# Side-chain changes in a nanobody directed at a *Phaeobacter inhibens* racemase family protein

The surface covered by the nanobody lay on an aspartate/glutamate racemase family protein from *Phaeobacter inhibens*. It consisted mainly of loops, bordered by helical residues and a short stretch of strand, and it presented hydrophobic side chains, exposed backbone groups and a few charges.

Target sequence: MTLSRPTRRVAGILGGMGPEATILLQQRLLQTVAARDDADHLPLLIDMNPHVPSRIAHLIEGGGANPGPTLAEMAGRLVGAGATALAMPCNTAHHYAPFITEASAVPLLNMVDLSLDVAARHLLRGSKVGILASPAVKLAGVFDAPLNVTGLSALWPKNTNRMLDAIKMVKATGPVPEAREILSKAAEDLCRNGADLLIVACSEFSLMAGDLNASVPIIDTVDVLAAAIHDHIKNEAS

Starting nanobody sequence: DVQLQASGGGSVQAGGSLRLSCVASQNIFSRSSAGWYRQVPGSQRERVALIAARGTEYAGSVEGRFTISRDNAKNSIYLQMNNLKPEDSAVYYCRAFYRFYYWGQGTQVTVSS

Co-folded model of the target and the binder:
């Protein structure tokens, strides 16, 4: 006899890529609810697995273990525990999304695809999106297909070493003034070069993107994911 | 904290015109994607017009009759509604998107036969 209960909607989070991004998503999820009691909050299952093989070692360097099978195992654990949708707060990891979707009976809330869908609702076809991200995100190619589907094109920061410097500063000392200035200048350069909307696609940048004063709309892939999780759990007809 | 104030609704006979206005409490429209939505009781809000960086877009049911515009000096967007039909009767809402969605309070438009 298996224990069978009415299934309520629960998000399963493939976490640990890095752990700070997983914590950030949880903080953003708290912000989606004006709770009066604990029961108003969103139910989550979290697989905090910092041992998922490096996406950079496999994708860029070529010698690392494939993260895909580990992600499929995490998806299986989360679905087996009752997750009704899966979420992964890591833009680069979406290169391996087929390993998750092929192994799972529940949808993956793909933060990359969802973010381009949001952008497209606020832009006309042929518009340009500036993507504030590490060079690894561009190299992973995770934005290529959703850009094509939405009819949008991407602008990327020109000074990739500066973007890496900002990431290292945030990891080492948090969002210090120099790191904030690097991000602000990259945002200004993207707008000057014709970006009609900015996408923040790096969790280190998410920690300081709230202070950006851009001349165009700004979305953050973590915020889009949090909203999608909220809608999955709170909407009866989804 | 950004507040949007919609106005300009009212009653008009079919074929008539109305102009809706939406003013923001801060300079938000110059850097936002903005739009007008309408809602009939019991239905979801539908977007009737969008103004974005590269131009405007309209719902098919209003194209050629409605015109959205923006005046950044007045912190305002407008909806010029011409050749109104009874099916245009709804509560109309303005919205801005910069980082968050900002909604105005509704203004009632009633078009009588």
């Amino acid at each position: 006899m298996t224990l069978s209960r009415p299934t309520r909607r629960v998000a399963g989070i493939l976490g640990g890529m890095g752990p700070e991004a997983t914590i950030l998503l949880q903080q953003r999820l708290l912000q989606t609810v004006a709770a009066r009691d604990d029961a108003d909050h969103l139910p989550l299952l979290i697989d905090m697995n910092p041992h998922v093989p490096s996406r950079i070692a496999h994708l860029i360097e070529g010698g690392g273990a494939n993260p895909g099978p580990t992600l499929a195992e995490m998806a299986g654990r989360l679905v087996g525990a009752g997750a009704t949708a899966l979420a992964m707060p890591c833009n680069t990891a979406h290169h391996y999304a087929p390993f998750i979707t092929e192994a799972s009976a529940v949808p993956l809330l793909n933060m990359v695809d969802l973010s381009l869908d949001v952008a497209a609702r606020h832009l006309l076809r042929g518009s340009k999106v500036g993507i504030l991200a590490s060079p690894a995100v561009k190299l992973a190619g995770v934005f290529d297909a959703p850009l094509n589907v939405t009819g949008l094109s991407a602008l990327w920061p020109k000074n990739t070493n500066r973007m890496l410097d900002a990431i290292k500063m945030v990891k080492a000392t948090g969002p210090v003034p120099e790191a904030r200035e690097i991000l602000s200048k990259a945002a200004e350069d993207l707008c000057r070069n014709g970006a009609d909307l900015l996408i923040v696609a790096c969790s280190e940048f998410s920690l300081m993107a709230g202070d950006l004063n851009a001349s165009v709309p700004i979305i953050d892939t973590v915020d889009v994911l949090a909203a999608a999780i909220h809608d999955h759990i709170k909407n009866e007809a989804s | 904290d950004v507040q949007l104030q919609a106005s300009g609704g009212g009653s008009v006979q079919a074929g008539g015109s109305l102009r809706l206005s939406c003013v923001a409490s801060q300079n938000i429209f110059s850097r936002s994607s903005a739009g007008w939505y309408r809602q009939v009781p019991g239905s979801q809000r539908e977007r009737v017009a969008l103004i974005a960086a590269r131009g405007t877009e309209y719902a098919g049911s209003v194209e050629g009759r409605f015109t959205i515009s923006r005046d950044n000096a007045k912190n305002s967007i407008y909806l010029q509604m011409n050749n109104l039909k009874p099916e245009d009767s709804a509560v109309y809402y303005c919205r801005a998107f910069y980082r968050f969605y900002y909604w105005g309070q509704g203004t009632q438009v009633t078009v009588s036969s």

All structures and binding outcomes were computed, not measured. Each design was made from the best one so far, termed the reference, and compared with it. Numbering is sequential along each chain and follows no antibody scheme. Residues cited with numbers up to 113 belong to the binder, and those with higher numbers to the target.

## Design 1

The changes were p.Arg54Tyr in CDR2 and p.Arg95Lys and p.Phe97Leu in CDR3. Arg54 had formed a salt bridge with target Asp196, Arg95 had grazed His122, and Phe97 had rested against His122, Pro217 and Ile219. In this variant, predicted binding was far weaker than in the starting design, which remained the reference.

No reliable binding pose emerged. Loss of the charge pair or of the aromatic packing could have been responsible.

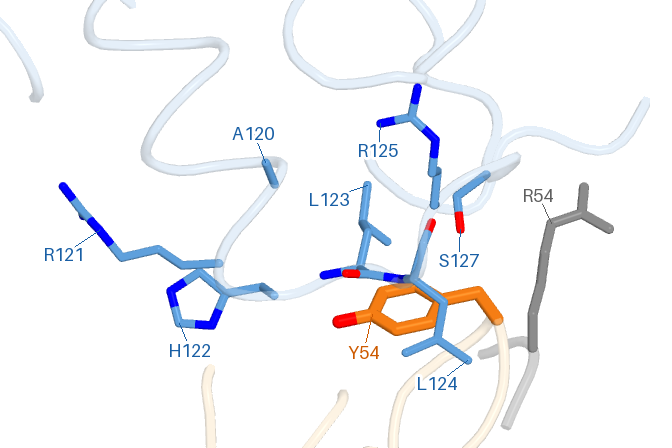
The p.Arg54Tyr change, overlaid on the reference pose near target Leu124, Arg125 and Ser127, with the old side chain gray, the new one orange and target residues blue. Throughout, dashed lines are the polar contacts of just the one model drawn; the text counts only contacts that most of the models share.

## Design 2

This design combined p.Ser30Thr and p.Arg31Lys in CDR1 with p.Ala53Ser in CDR2. Ser30 had brushed target Ser215, Arg31 had lain against Ser215 and hydrogen-bonded to Asn213, and Ala53 had touched Asp196. Introducing these changes gave looser predicted binding, and they were discarded.

Thr30 and Lys31 still met Ser215, Ser53 hydrogen-bonded to Asp196, and Tyr98 gained contact with target Ile218. The Asn213 bond disappeared, perhaps because lysine lacks arginine's branched donor group, but the contacts alone did not explain the decline.

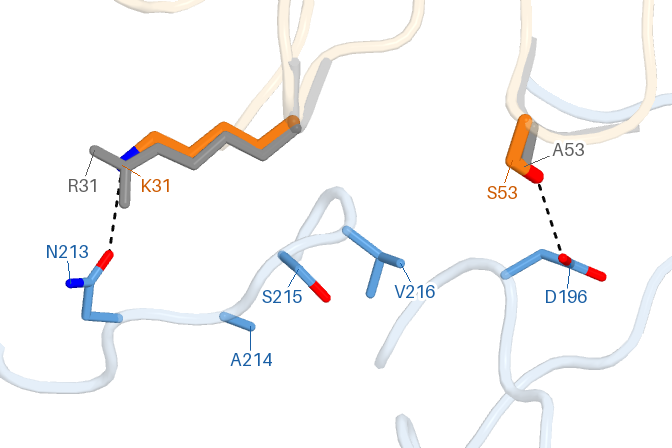
The p.Arg31Lys and p.Ala53Ser changes, with target Asp196, Asn213 and Ser215.

## Design 3

The binder was altered by p.Ala53Lys and p.Arg95Lys. Ala53 had sat against target Asp196, while Arg95 had scarcely reached His122. The modelled grip was thereby tightened, and this design became the reference.

Lys53 hydrogen-bonded to the target Ala195 backbone and leaned on Val216. Lys95 hydrogen-bonded to His122, while binder Tyr101 lost its own bond to that residue. The flexible lysines probably reached acceptors that their predecessors had missed, although their contributions were not separated.

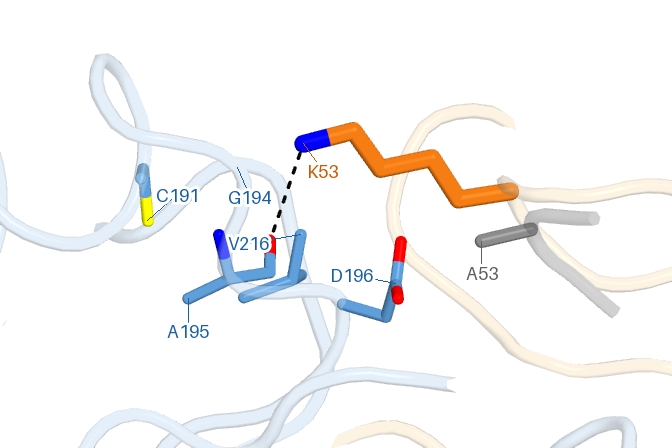
The p.Ala53Lys change, with target Ala195, Asp196 and Val216.

## Design 4

Here p.Leu50Ile in CDR2 accompanied p.Arg99Val in CDR3. Leu50 had skimmed target His122, Leu123 and Leu124. Arg99 had hydrogen-bonded to the backbone of Ala209 and Leu212 and contacted Gly210 and Ile218. In the presence of these changes, predicted binding appeared greatly diminished, and the reference stood.

The binder could not be placed with confidence. A likely cause was that valine's short, nonpolar side chain could not replace arginine's hydrogen bonds.

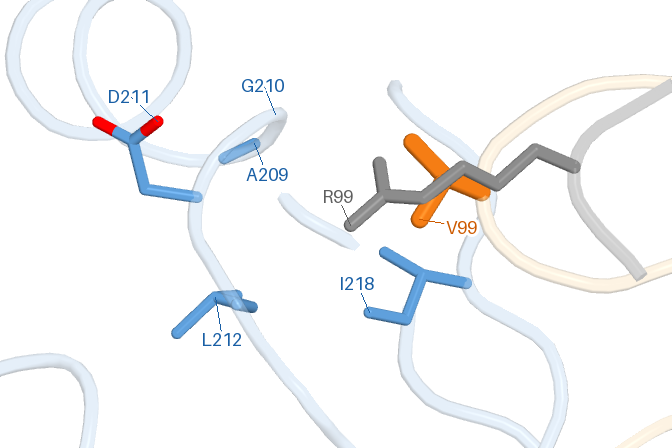
The p.Arg99Val change, with target Ala209, Gly210, Leu212 and Ile218.

## Design 5

The changes were p.Arg31Lys and p.Ala34Ser in CDR1 and p.Ala52Ile in CDR2. Arg31 had engaged target Asn213 and Ser215, Ala34 had made no stable contact, and Ala52 had only grazed His122 and Leu124. Computed target engagement improved, and this design became the reference.

Ile52 packed against Leu124 and Asp196, and Leu50 settled onto Leu123. Lys53 exchanged its Ala195 bond for one to Ser215. Ser34 stayed clear of the target and Lys31 again lacked the Asn213 bond, so fuller hydrophobic packing by isoleucine was a plausible, though unisolated, explanation.

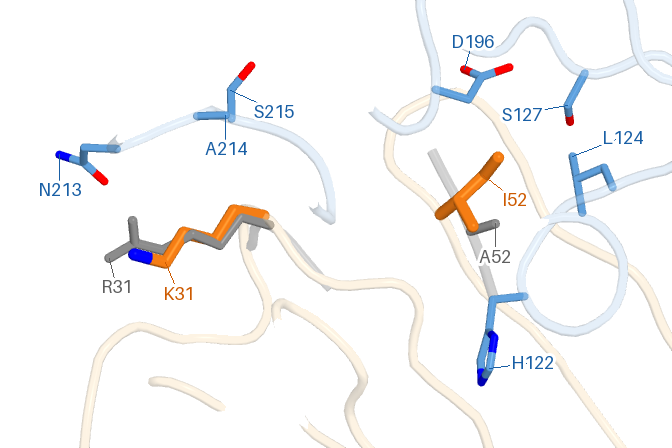
The p.Arg31Lys and p.Ala52Ile changes, with target Leu124, Asp196, Asn213 and Ser215.

## Design 6

This design carried p.Arg54Thr, p.Phe97Ile and p.Tyr98Ala. Arg54 had bonded to target Ser127 and Asp196, and Phe97 had covered His122, Pro217 and Ile219. In CDR3, Tyr98 had lain along Ala214, Val216, Pro217 and Ile218, hydrogen-bonding to the backbone of the first and last. The prediction was a large regression from the reference, which was kept.

No dependable pose was found. Removing two aromatic rings and a salt bridge probably stripped away too much of the interface.

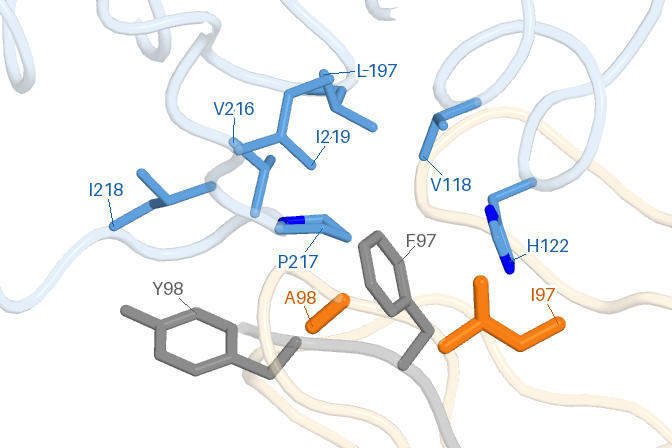
The p.Tyr98Ala and p.Phe97Ile changes, overlaid on the reference pose near target His122 and Val216 to Ile219.

## Design 7

In this design, p.Ser32Ala in CDR1 joined p.Phe100Asn and p.Tyr101Pro in CDR3. Ser32 had brushed target Pro217, Phe100 had lacked a lasting contact, and Tyr101 had rested on His122. The variant's predicted association with the target was stronger, and it became the reference.

Ala32 still only brushed Pro217, and neither Asn100 nor Pro101 held a steady contact, so the contacts did not explain the gain. Proline may have restrained CDR3 in a suitable shape.

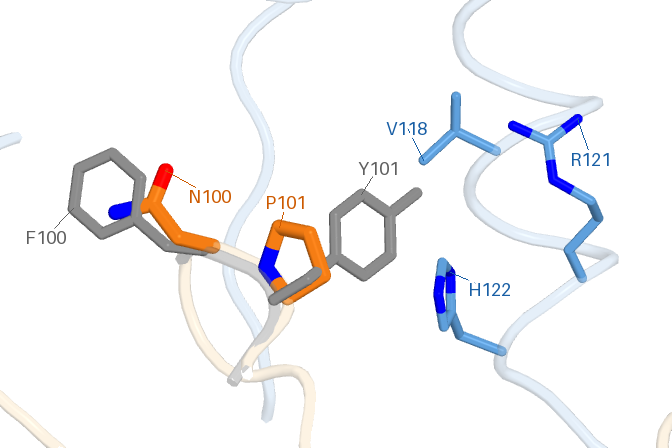
The p.Tyr101Pro and p.Phe100Asn changes, with target Val118, Arg121 and His122.

## Design 8

The changes were p.Lys31Ser, p.Phe97His and p.Arg99Tyr. Lys31 had touched target Ser215, Phe97 had covered His122, Pro217 and Ile219, and Arg99 had bonded to the Ala209 and Leu212 backbone. Their introduction gave much looser predicted binding, and none was retained.

The pose was uncertain. Histidine may have been too polar for the phenylalanine's site, and tyrosine was unlikely to reproduce both of arginine's hydrogen bonds.

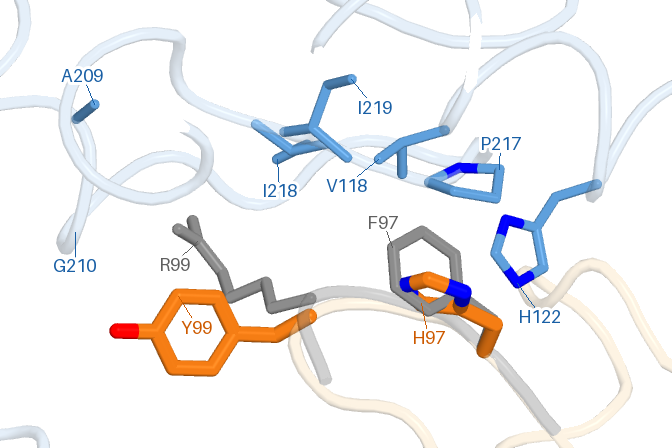
The p.Arg99Tyr and p.Phe97His changes, overlaid on the reference pose near target His122, Ala209, Pro217 and Ile219.

## Design 9

The binder received p.Leu50Trp, p.Ile52Val and p.Arg99Asn. Leu50 had lain across target His122 to Leu124, Ile52 had met Leu124 and Asp196, and Arg99 had bridged Ala209 and Leu212. Its modelled grip was greatly loosened, leaving the reference unchanged.

No convincing complex resulted. Tryptophan may have crowded the surface, while the shorter valine and asparagine may have failed to reach their partners.

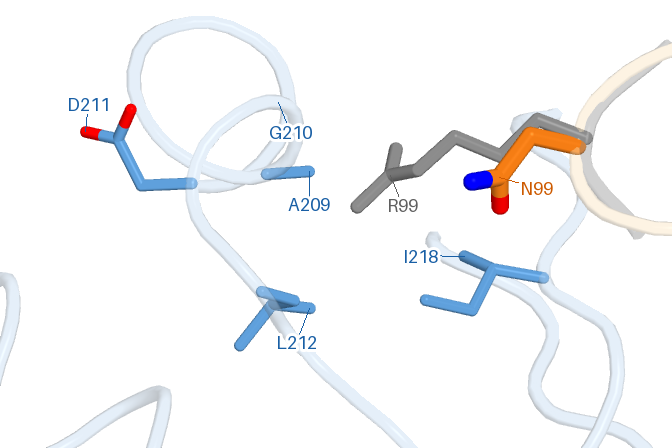
The p.Arg99Asn change, overlaid on the reference pose near target Ala209, Gly210 and Leu212.

## Design 10

This design combined p.Leu50Phe and p.Glu57Tyr in CDR2 with p.Tyr98Ile. Leu50 had contacted target His122 to Leu124, Glu57 had touched Leu124 and hydrogen-bonded to the Arg125 backbone, and Tyr98 had extended from Ala214 to Ile218. With these changes present, computed binding appeared sharply diminished, and they were dropped.

The binder had no reliable placement. Added bulk around Leu124 and loss of the ring at position 98 were both possible causes.

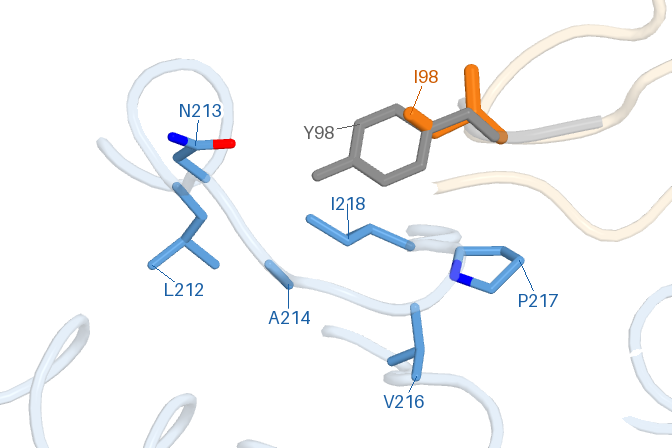
The p.Tyr98Ile change, overlaid on the reference pose near target Ala214 and Val216 to Ile218.

## Design 11

The changes were p.Leu50Thr and p.Gly55Asp in CDR2 and p.Phe97Met. Leu50 had covered target His122 to Leu124, Gly55 had grazed Leu124, and Phe97 had pressed on His122, Pro217 and Ile219. Predicted engagement was much reduced relative to the reference, which stood.

No pose was well supported. Flexible methionine may have been a poor substitute for a flat ring, and the more polar CDR2 residues may have suited the target's leucines badly.

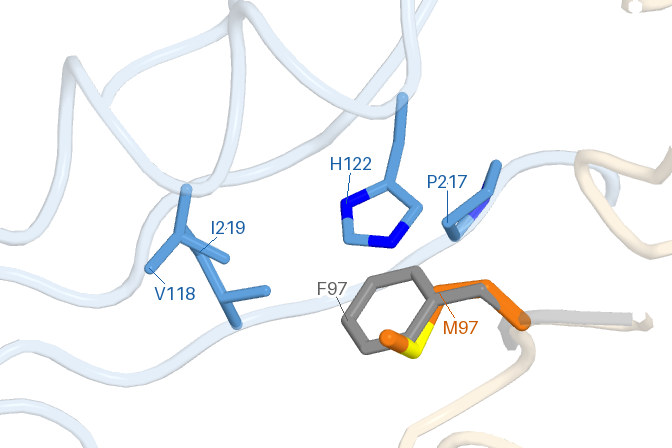
The p.Phe97Met change, overlaid on the reference pose near target Val118, His122, Pro217 and Ile219.

## Design 12

This design carried p.Ala32Ser, p.Lys53Val and p.Tyr98Phe. Ala32 had skimmed target Pro217, Lys53 had hydrogen-bonded to Ser215, and Tyr98 had bonded to the backbone of Ala214 and Ile218. The computed result was a regression from the reference and was not carried forward.

Ser32 still skimmed Pro217, and Val53 only brushed Ser215 and Val216. Phe98 kept most of the ring packing and the main-chain bond to Ile218 but, lacking a hydroxyl, lost the Ala214 bond. The two missing hydrogen bonds probably accounted for the decline.

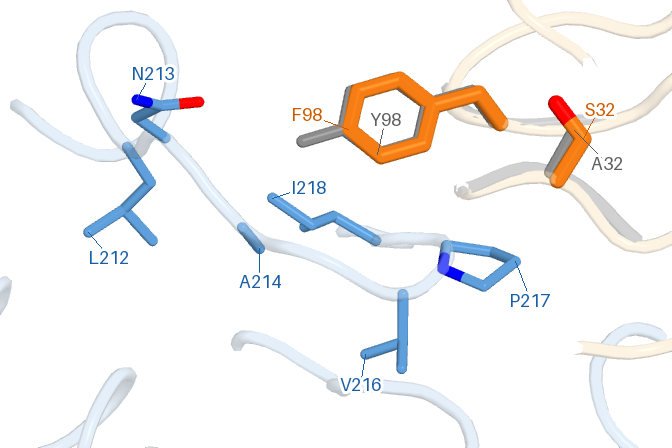
The p.Tyr98Phe and p.Ala32Ser changes, with target Ala214 and Val216 to Ile218.

## Design 13

The changes were p.Gly55Ser, p.Glu57Asp and p.Phe97Thr. Gly55 had lain beside target Leu124, Glu57 had reached Leu124 and the Arg125 backbone, and Phe97 had covered His122, Pro217 and Ile219. In this variant, predicted binding was far weaker, and the reference was retained.

The complex could not be modelled confidently. Threonine probably left the ring's site underfilled, and aspartate may have been too short to reach Arg125.

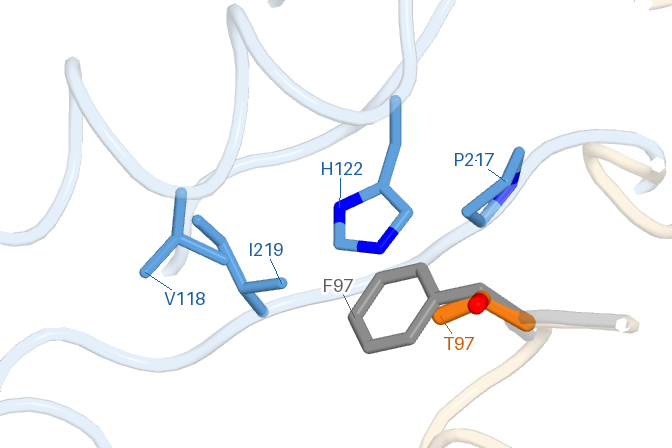
The p.Phe97Thr change, overlaid on the reference pose near target His122, Pro217 and Ile219.

## Design 14

Here p.Lys31Asn was paired with p.Phe97Gly. Lys31 had leaned on target Ser215, and Phe97 on His122, Pro217 and Ile219. Introducing the pair gave much looser modelled binding, and it was set aside.

No trustworthy pose emerged. Glycine removed the side chain entirely and may also have made CDR3 more mobile, although an effect of Asn31 was not excluded.

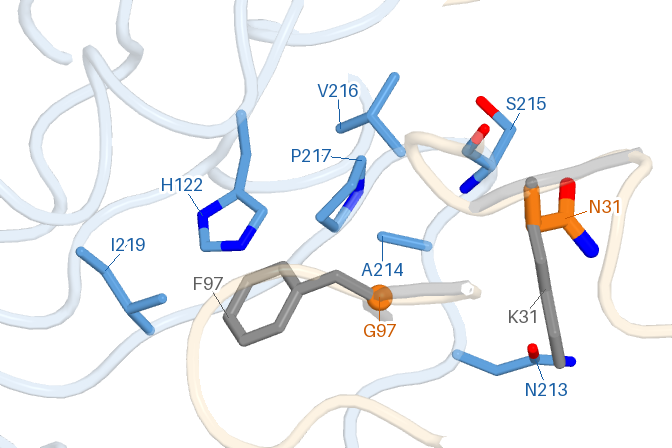
The p.Lys31Asn and p.Phe97Gly changes, overlaid on the reference pose near target His122, Ser215, Pro217 and Ile219.

## Design 15

The binder was altered by p.Ile52Glu and p.Lys95Arg. Ile52 had packed against target Leu124 and Asp196, and Lys95 had hydrogen-bonded to His122. The predicted grip was thereby greatly loosened, and the reference was kept.

Glu52 still touched Leu124 and gained a bond to its backbone, but it placed a negative charge beside Asp196. Arg95 merely grazed His122. Charge repulsion and the lost histidine bond probably outweighed the new bond.

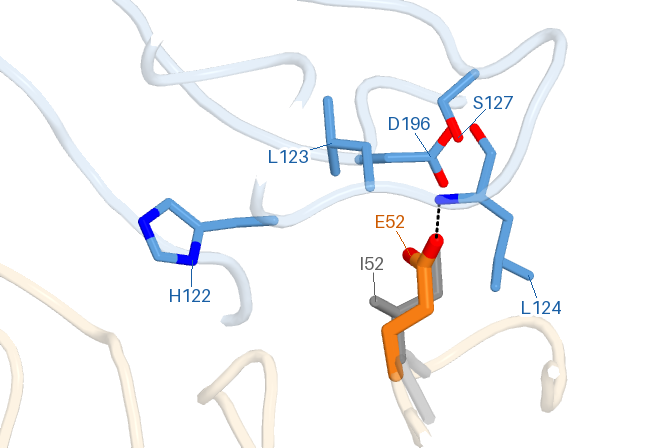
The p.Ile52Glu change, with target Leu124, Ser127 and Asp196.

## Overall best design and target preferences

Design 7 was the best overall, with predicted binding far better than at the start. It carried p.Arg31Lys, p.Ser32Ala, p.Ala34Ser, p.Ala52Ile, p.Ala53Lys, p.Arg95Lys, p.Phe100Asn and p.Tyr101Pro, and its interface was modelled with confidence.

Final nanobody sequence: DVQLQASGGGSVQAGGSLRLSCVASQNIFSKASSGWYRQVPGSQRERVALIIKRGTEYAGSVEGRFTISRDNAKNSIYLQMNNLKPEDSAVYYCKAFYRNPYWGQGTQVTVSS

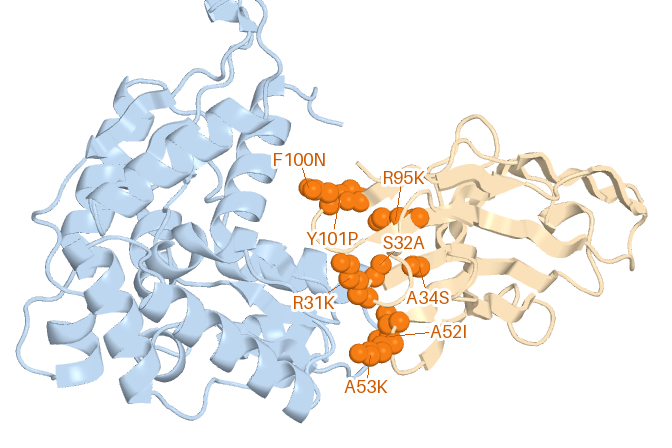
The whole final complex, with the target pale blue, the binder pale orange and side chains that differ from the start as orange spheres.

In CDR3, the predictions favored a nonpolar ring, Phe97, on target His122, Pro217 and Ile219. Beside it, they favored Tyr98, with a ring for packing and a hydroxyl for the Ala214 backbone, and Arg99, a long donor to the Ala209 and Leu212 backbone. Lys95 added a hydrogen bond to His122.

In CDR2, they favored medium-sized aliphatic residues, Leu50 and Ile52, around target Leu124. Long polar side chains surrounded these: Lys53 reached Ser215, Arg54 paired with Asp196, and Glu57 met the Arg125 backbone. Binder Ser33 and framework Arg47 bonded to the backbone of target His122 and Arg121, respectively, but were never varied.

The predictions argued against an acidic residue at position 52, next to target Asp196, and against removing the donors at positions 53 and 98. Every design that replaced Leu50, Arg54, Glu57, Phe97 or Arg99 lacked a reliable pose. Because changes were always made in groups, these preferences remained inferences, with the most repeated support for keeping Phe97.